A nanobody against a DUF721 domain-containing protein from Chlamydiia

The surface covered by this nanobody was a mostly helical patch of a DUF721 domain-containing protein from Chlamydiia, where leucine and isoleucine side chains lay beside a histidine and several charged residues. All structures and binding outcomes described here came from prediction, and none was measured.

Target sequence: MKRIPKSYDGNKPTSRQLKDLLPEIMTKINGKIDESPIEVLEAWAQIVGPKISKMARAVSFESGVLKVKVENSTLYSLLTLHEKERLLGEMRKQFPKVKIRNILFRIG

Starting nanobody: QVQLVESGGGLVRTGGSLRLSCAASGSISSDDIFKWYRQAPGLQREWIATIASPDIILYASSVEGRFTGSRENEETVYLYLNNLEPEDTAVYYCEVYVDSTGQNYWGQGTQVTVSS

A model of the two together, with the target as the first chain:
């Protein structure tokens, strides 16, 4: 049985050599480097802090949309109804060259 | 109608600690959301923490790891300020958002002064 290197290869380095692989991909799709999922996903964890990031994990960044998987309904409601615009503003401040259109929260 | 009273501010040396409290009176439930802000002289009010429940607390990156929020009960929240620095000098405000009415209420603030 083989464990797929999950989103580790999609949004985090596989082993300590993943950073060596990114330059080859970057030279191929320069425009999409400005939308790098890894840097955006890491910024989410920094902005919400280590405790909240374990309960609300950034899982992907595609077409300007950051998708966040949320563990419980109370946190989902807080993020969706009360914190979303502040968090989106913080994300955009850190990535002024990246078009961050929205943050979508999903319970799961 | 809700009234908030902050307390616990004062003068402390760099590296020191304080506990701020915010006590609400009136109709408050566990669904209501408390926030802490601070405002240094001449600056805009800065969000510090959101306390939605005992287990769901968000912090501004500038205070993460140094400040700890808690919710003692429906009407009372604390903010523990540790490893204080002169840059933390400000008036600290408590706000509550009452879910059932959609109304926000603010306290008068408590002064925190951190000396070198």
């Amino acid at each position: 049985m083989k464990r797929i290197p999950k989103s580790y290869d999609g949004n985090k380095p596989t082993s300590r050599q993943l950073k060596d692989l990114l330059p080859e991909i970057m030279t191929k799709i320069n425009g999409k480097i400005d939308e790098s999922p890894i840097e955006v996903l890491e910024a989410w964890a920094q902005i919400v802090g280590p405790k909240i990031s374990k309960m609300a994990r950034a899982v992907s960044f595609e077409s300007g949309v950051l998708k966040v998987k949320v563990e419980n309904s109370t946190l989902y409601s807080l993020l969706t109804l009360h914190e979303k615009e502040r968090l989106l503003g913080e994300m955009r401040k850190q990535f002024p060259k990246v078009k961050i259109r929205n943050i979508l929260f999903r319970i799961g | 109608q809700v009234q908030l009273v902050e307390s616990g501010g004062g003068l402390v040396r760099t590296g020191g600690s304080l506990r701020l409290s915010c006590a609400a009176s009136g109709s408050i439930s566990s669904d209501d959301i408390f926030k802490w802000y601070r405002q240094a002289p001449g600056l805009q009010r800065e969000w510090i923490a959101t306390i939605a429940s005992p287990d769901i607390i968000l912090y501004a990156s500038s205070v993460e790891g140094r400040f700890t929020g808690s919710r003692e009960n429906e009407e009372t929240v604390y903010l523990y300020l540790n490893n204080l620095e002169p840059e933390d000098t400000a008036v600290y405000y408590c706000e509550v958002y009452v879910d059932s009415t959609g109304q926000n209420y603010w306290g008068q603030g408590t002064q925190v002064t951190v000396s070198s």

Residues are numbered sequentially along each chain, without an antibody numbering scheme. In the starting model, the binder's CDR1 placed Ile33 against target Leu78 and His82, and Lys35 in a salt bridge with target Glu83. In CDR2, Thr50 and Ala52 rested on target Leu78, with Thr50 also packing against and hydrogen-bonding to Glu83. Binder Ile56 covered target Thr74 and Leu75, and binder Leu58 met target Ile52 and Glu83. Tyr97 of CDR3 lay against target His82, while framework residues Trp47 and Glu64 reached target Arg86 and Pro50, respectively. Each trial made a replacement in the incumbent, the best design up to that point, and was judged against it.

Trial 1. The replacement was L58N, and predicted binding worsened. The CDR2 leucine had rested against target Ile52 and Glu83. With asparagine the nanobody took a different pose, in which Asn58 lay against target Lys93 and hydrogen-bonded to its backbone. A polar amide probably suited the original, largely nonpolar site less well, and the starting design was retained.

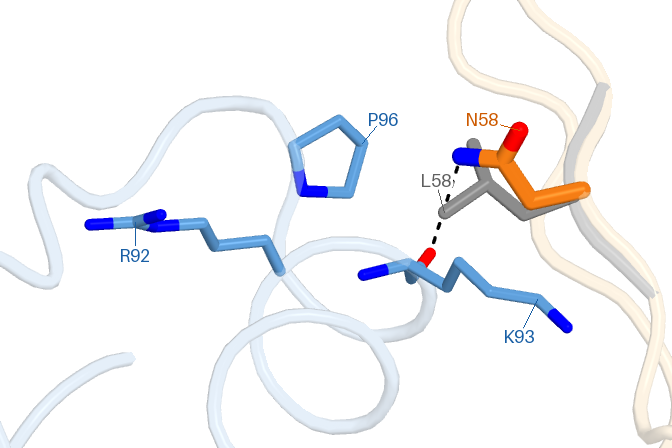
L58N with the old binder laid onto the new pose, showing the old side chain in gray, the new one in orange and target Arg92, Lys93 and Pro96 in blue. Here and below, any dashes link polar atoms that lie close in one sampled model; the description keeps to bonds found in a majority of the models.

Trial 2. I33P left predicted binding to the target about unchanged. Proline at this CDR1 position covered target Leu78 and His82, as isoleucine had. Elsewhere, binder Lys35 gained a hydrogen bond to the backbone of target His82, while binder Leu58 lost its packing against target Glu83. These changes may have offset each other, and the replacement was not kept.

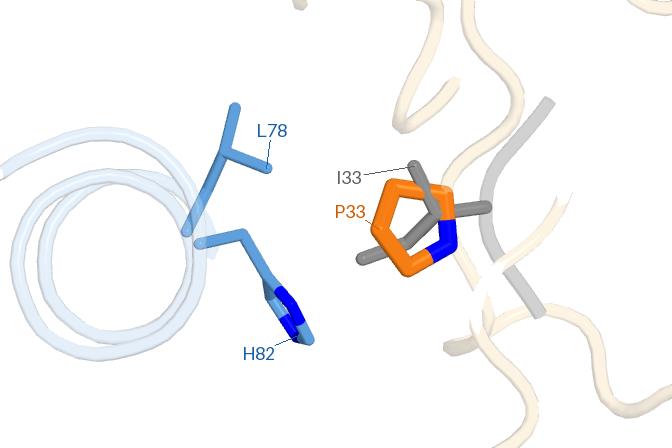
I33P beside target Leu78 and His82.

Trial 3. It would seem that I33L left modelled affinity about where it was. Leucine met the same target residues, Leu78 and His82, and binder Ile56 picked up a contact with target Met55. This patch apparently accepted either branching pattern in a nonpolar side chain. The incumbent stood.

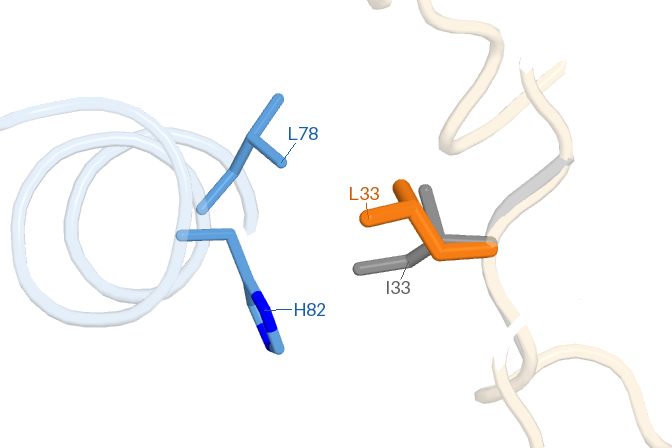
I33L with target Leu78 and His82, the old binder laid onto the new pose.

Trial 4. The computed effect of L58H was strongly unfavorable for binding. Where leucine had lain against target Ile52 and Glu83, no contacts could be assigned to histidine, because the nanobody could not be placed reliably. A rigid, polar ring was plausibly a poor substitute for an aliphatic side chain here. The binder kept Leu58.

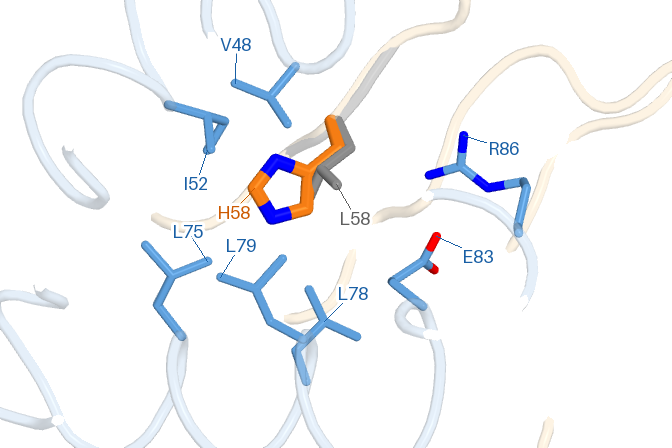
L58H laid onto the earlier design's pose, among target residues including Ile52, Leu79 and Glu83.

Trial 5. With P54D, predicted binding improved. The CDR2 proline had made no consistent target contact, and aspartate only grazed target Lys51. Its binder neighbor Asp55, however, formed a salt bridge with that lysine, while binder Leu58 eased away from target Ile52 and Glu83. Removing proline may have let the loop settle differently, and extra negative charge may have suited the nearby lysine. P54D was carried forward.

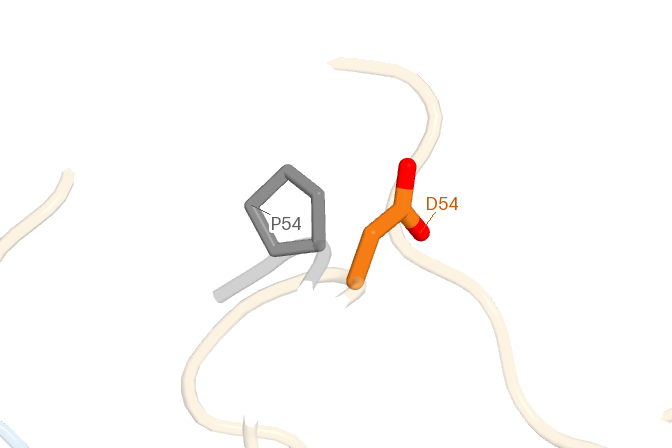
P54D, with no target residue near enough to be drawn.

Trial 6. D55E made little difference to predicted binding. The longer CDR2 side chain kept the negative charge but gave up the salt bridge to target Lys51 and merely brushed target Met55. Losing the bridge at no clear cost suggested that it was not the whole explanation for the gain from P54D. The incumbent kept Asp55.

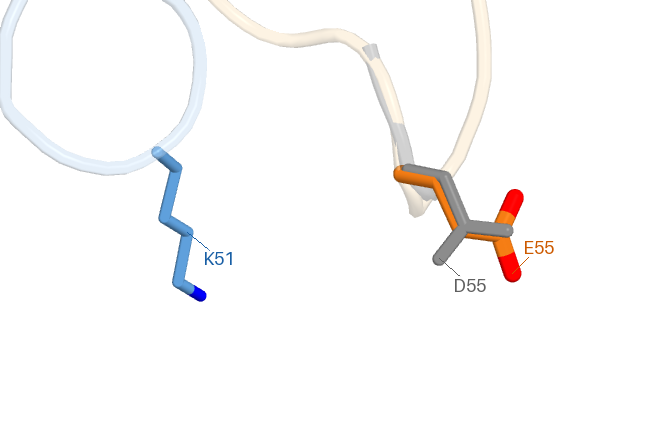
D55E beside target Lys51.

Trial 7. K35L appeared to leave modelled affinity far lower. The CDR1 lysine had formed a salt bridge with target Glu83, and the leucine variant had no dependable binding pose. A shorter, uncharged side chain cannot pair with a carboxylate, so the likely cause was the loss of a charged anchor. The replacement was discarded.

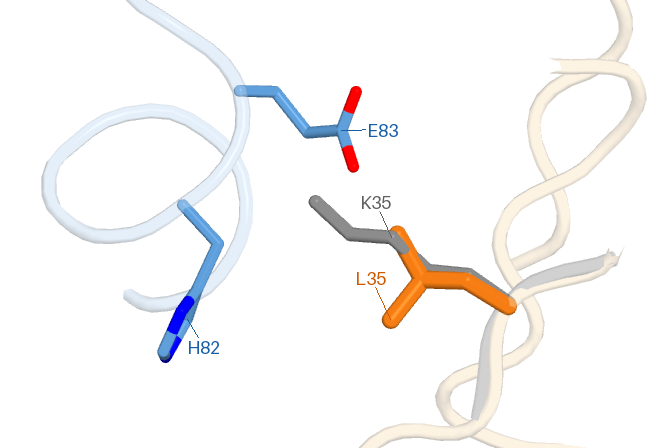
K35L laid onto the earlier design's pose, with target His82 and Glu83.

Trial 8. For L58M, the predicted effect on binding was unfavorable. In the incumbent, Leu58 made only glancing contact with target Val48, Ile52, Leu78, Leu79, Glu83 and Arg86. Methionine packed against target Val48, Ile52, Leu79, Glu83 and Leu87, so the contacts alone did not explain the decline. The cost of ordering a more flexible side chain was one possibility. Leucine stayed.

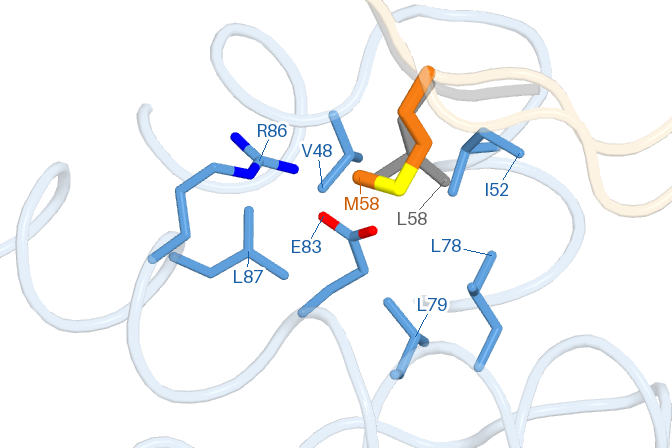
L58M among target residues including Val48, Ile52, Leu79, Glu83 and Leu87.

Trial 9. The replacement was I56P, and predicted binding worsened sharply. Isoleucine had covered target Thr74 and Leu75, whereas the variant could not be positioned with confidence. Proline shortens the nonpolar reach, removes a backbone NH and restricts the shape of the loop, and any of these could have disrupted CDR2. The incumbent was unchanged.

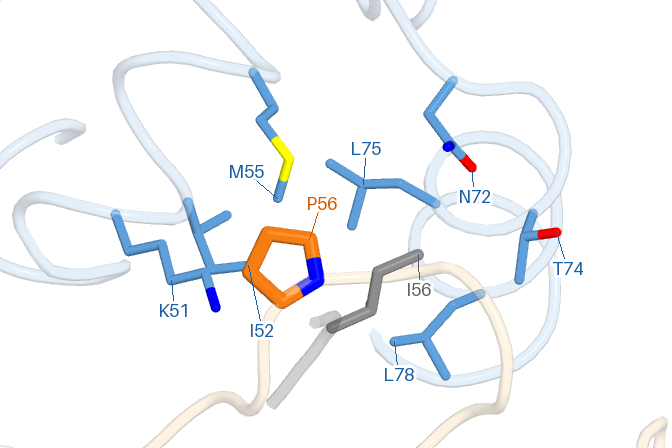
I56P laid onto the earlier design's pose, near target residues including Met55, Thr74 and Leu75.

Trial 10. S53N strengthened predicted binding to the target. Serine at this CDR2 position had no lasting target contact, and asparagine only just reached target Thr74. Binder Leu58 also recovered its packing against target Ile52. With so little direct contact, the benefit may have come through the conformation of the loop. S53N joined P54D in the incumbent.

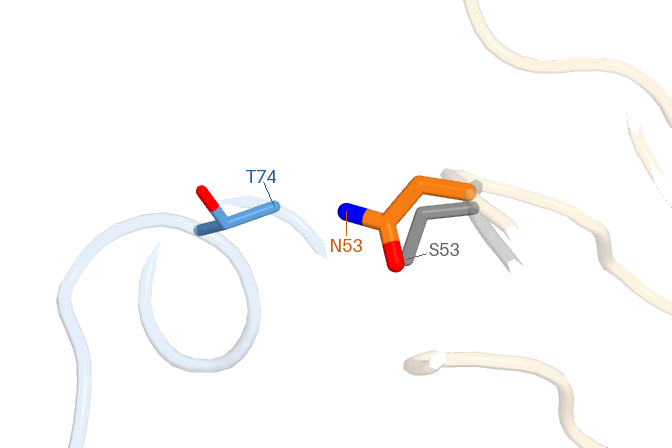
S53N beside target Thr74.

Trial 11. It would seem that L58Y left computed affinity much lower. Leucine had been seated against target Ile52, but tyrosine gave no trustworthy arrangement of the complex. Its large ring and hydroxyl were probably hard to accommodate against the target's helices. It was not kept.

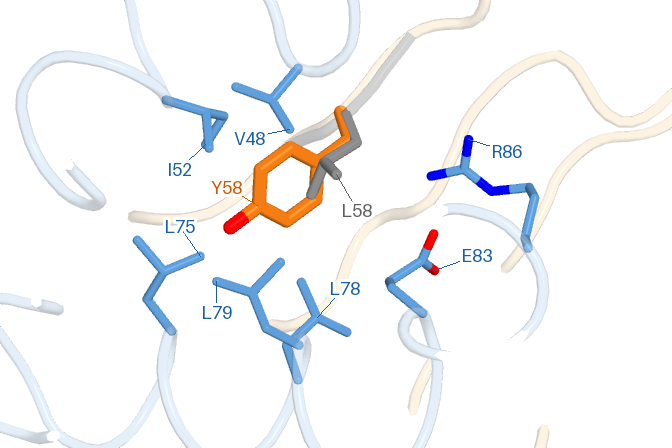
L58Y laid onto the earlier design's pose, among target residues including Val48, Ile52, Leu79 and Arg86.

Trial 12. The modelled effect of L58G was highly unfavorable for binding. Glycine removed the side chain that had met target Ile52, and no reliable pose emerged. Excess bulk therefore could not account for every loss at this position. The site seemed to need filling, although a more flexible backbone may also have contributed. The incumbent stood.

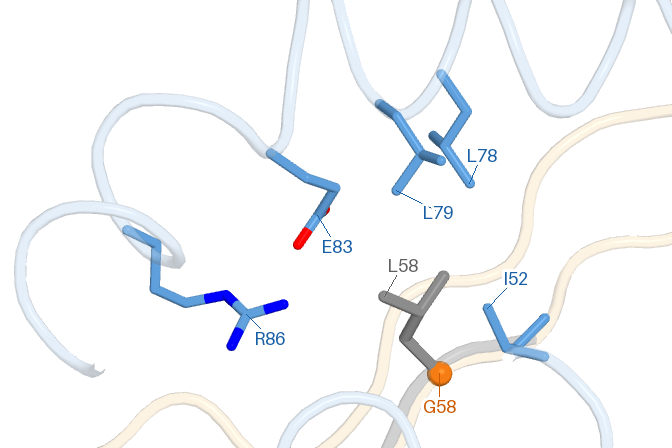
L58G laid onto the earlier design's pose, with target Ile52, Leu78, Leu79, Glu83 and Arg86.

Trial 13. With K35R, predicted binding held about level. Arginine preserved the salt bridge to target Glu83 and added a hydrogen bond to the backbone of target His82, while binder Leu58 lost its packing against target Ile52. Set beside K35L, this suggested that a long, positively charged side chain mattered more than the particular group carrying the charge. With no clear gain, lysine was retained.

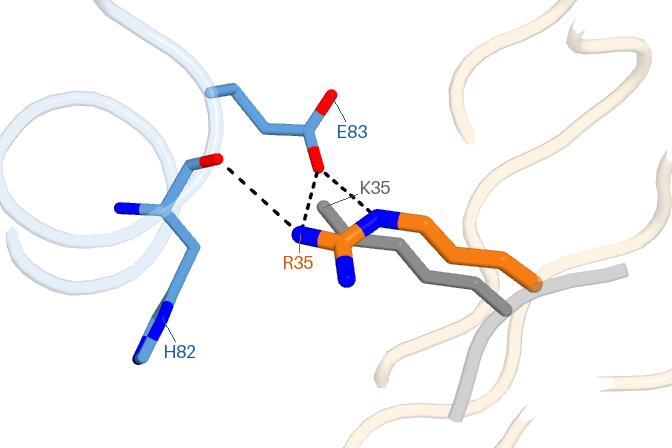
K35R beside target His82 and Glu83.

Trial 14. L58V greatly weakened predicted binding to the target. Leucine had packed against target Ile52, but valine only skimmed that residue and target Leu78, Glu83 and Arg86. The salt bridge from binder Lys35 to target Glu83 also disappeared. Nonpolar character alone was apparently insufficient, perhaps because the shorter, beta-branched side chain could not seat the binder in the same way. The replacement was dropped.

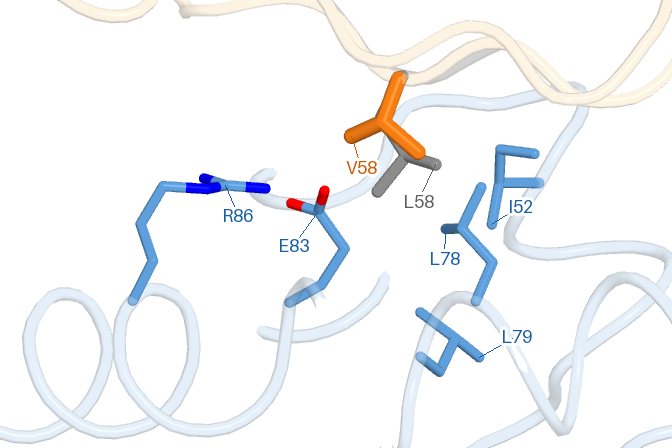
L58V with target Ile52, Leu78, Leu79, Glu83 and Arg86.

Trial 15. I33V seemed to leave expected affinity roughly where it was. Valine maintained the contacts with target Leu78 and His82, and binder Ala52 regained packing against target Leu78, which had lapsed since the starting design. Position 33 thus appeared to tolerate a smaller side chain much more readily than position 58. The incumbent kept isoleucine.

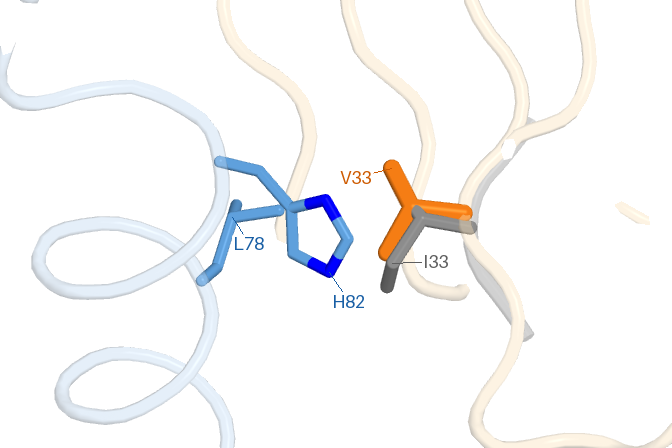
I33V beside target Leu78 and His82.

Trial 16. For L58K, the predicted effect on binding was severely unfavorable. The leucine contact with target Ile52 gave way to a complex too uncertain to interpret. Although target Glu83 was nearby, lysine would have brought its charge among nonpolar side chains and close to target Arg86, which probably outweighed any attraction. The binder again kept Leu58.

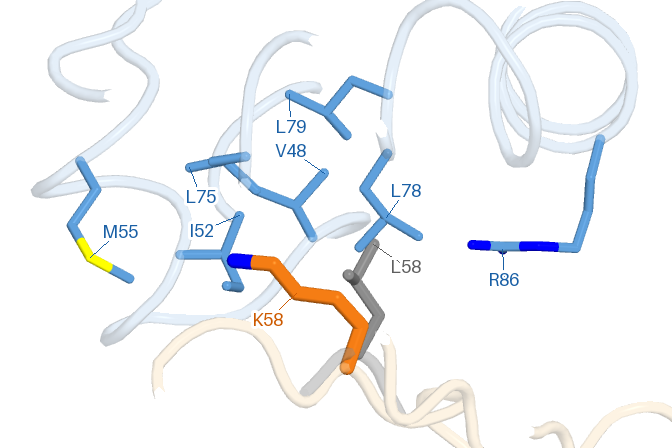
L58K laid onto the earlier design's pose, among target residues including Ile52, Leu75, Leu79 and Arg86.

Trial 17. The replacement was I33P, now in a binder carrying S53N/P54D, and predicted binding improved. Proline kept isoleucine's contacts with target Leu78 and His82. In CDR2, Ala52 regained its packing against target Leu78, and Asp55 gained a backbone hydrogen bond with target Lys51. The Ala52 contact had also returned with I33V, without benefit, so it was unlikely to explain the gain alone. Since I33P had been neutral in trial 2, its value seemed to depend on the altered CDR2, though neither earlier replacement could be singled out. It was carried forward.

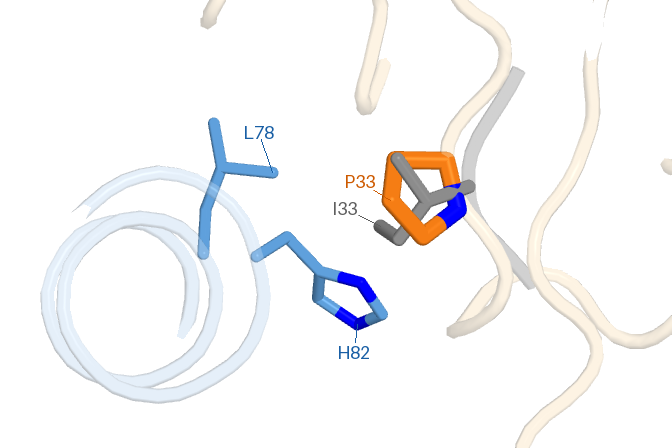
I33P shown with target Leu78 and His82.

The best design overall was I33P/S53N/P54D, whose predicted binding was far better than that of the starting nanobody and whose interface was modelled with confidence.

Final sequence: QVQLVESGGGLVRTGGSLRLSCAASGSISSDDPFKWYRQAPGLQREWIATIANDDIILYASSVEGRFTGSRENEETVYLYLNNLEPEDTAVYYCEVYVDSTGQNYWGQGTQVTVSS

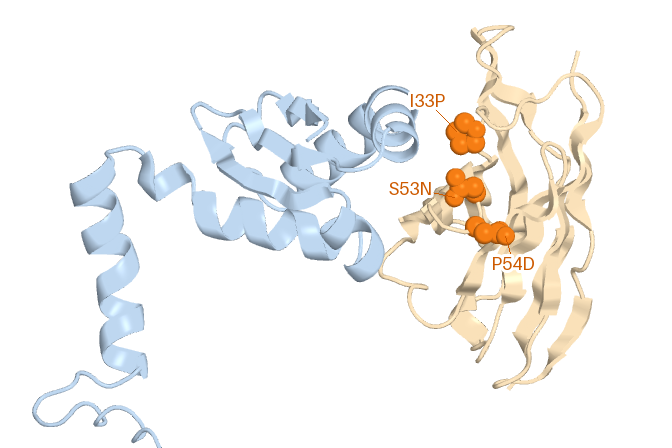
The whole final complex, with the target in pale blue, the binder in pale orange and the side chains that differ from the start as orange spheres.

The predictions favored a binder that combined a positive charge facing target Glu83 with closely fitted aliphatic side chains on the neighboring helical surface. Lysine or arginine served at binder position 35. At position 58, beside target Ile52, leucine did better than every alternative tried, whether smaller, longer, aromatic, polar or charged. Isoleucine at position 56 covered target Thr74 and Leu75, although it was compared only with proline. Position 33 accepted several nonpolar side chains against target Leu78 and His82, with proline preferred once CDR2 carried Asn53 and Asp54. Those polar residues were each favored despite hardly reaching the target.

The rest of the final interface came from binder Trp47 against target Arg86, Thr50 against target Leu78 and Glu83, Ala52 against target Leu78, and Tyr97 against target His82, none of which was varied. Binder position 55 accepted either aspartate or glutamate when tested. The predictions argued against removing the charge at position 35, putting proline at 56 or replacing Leu58, even with a side chain that appeared to pack more extensively.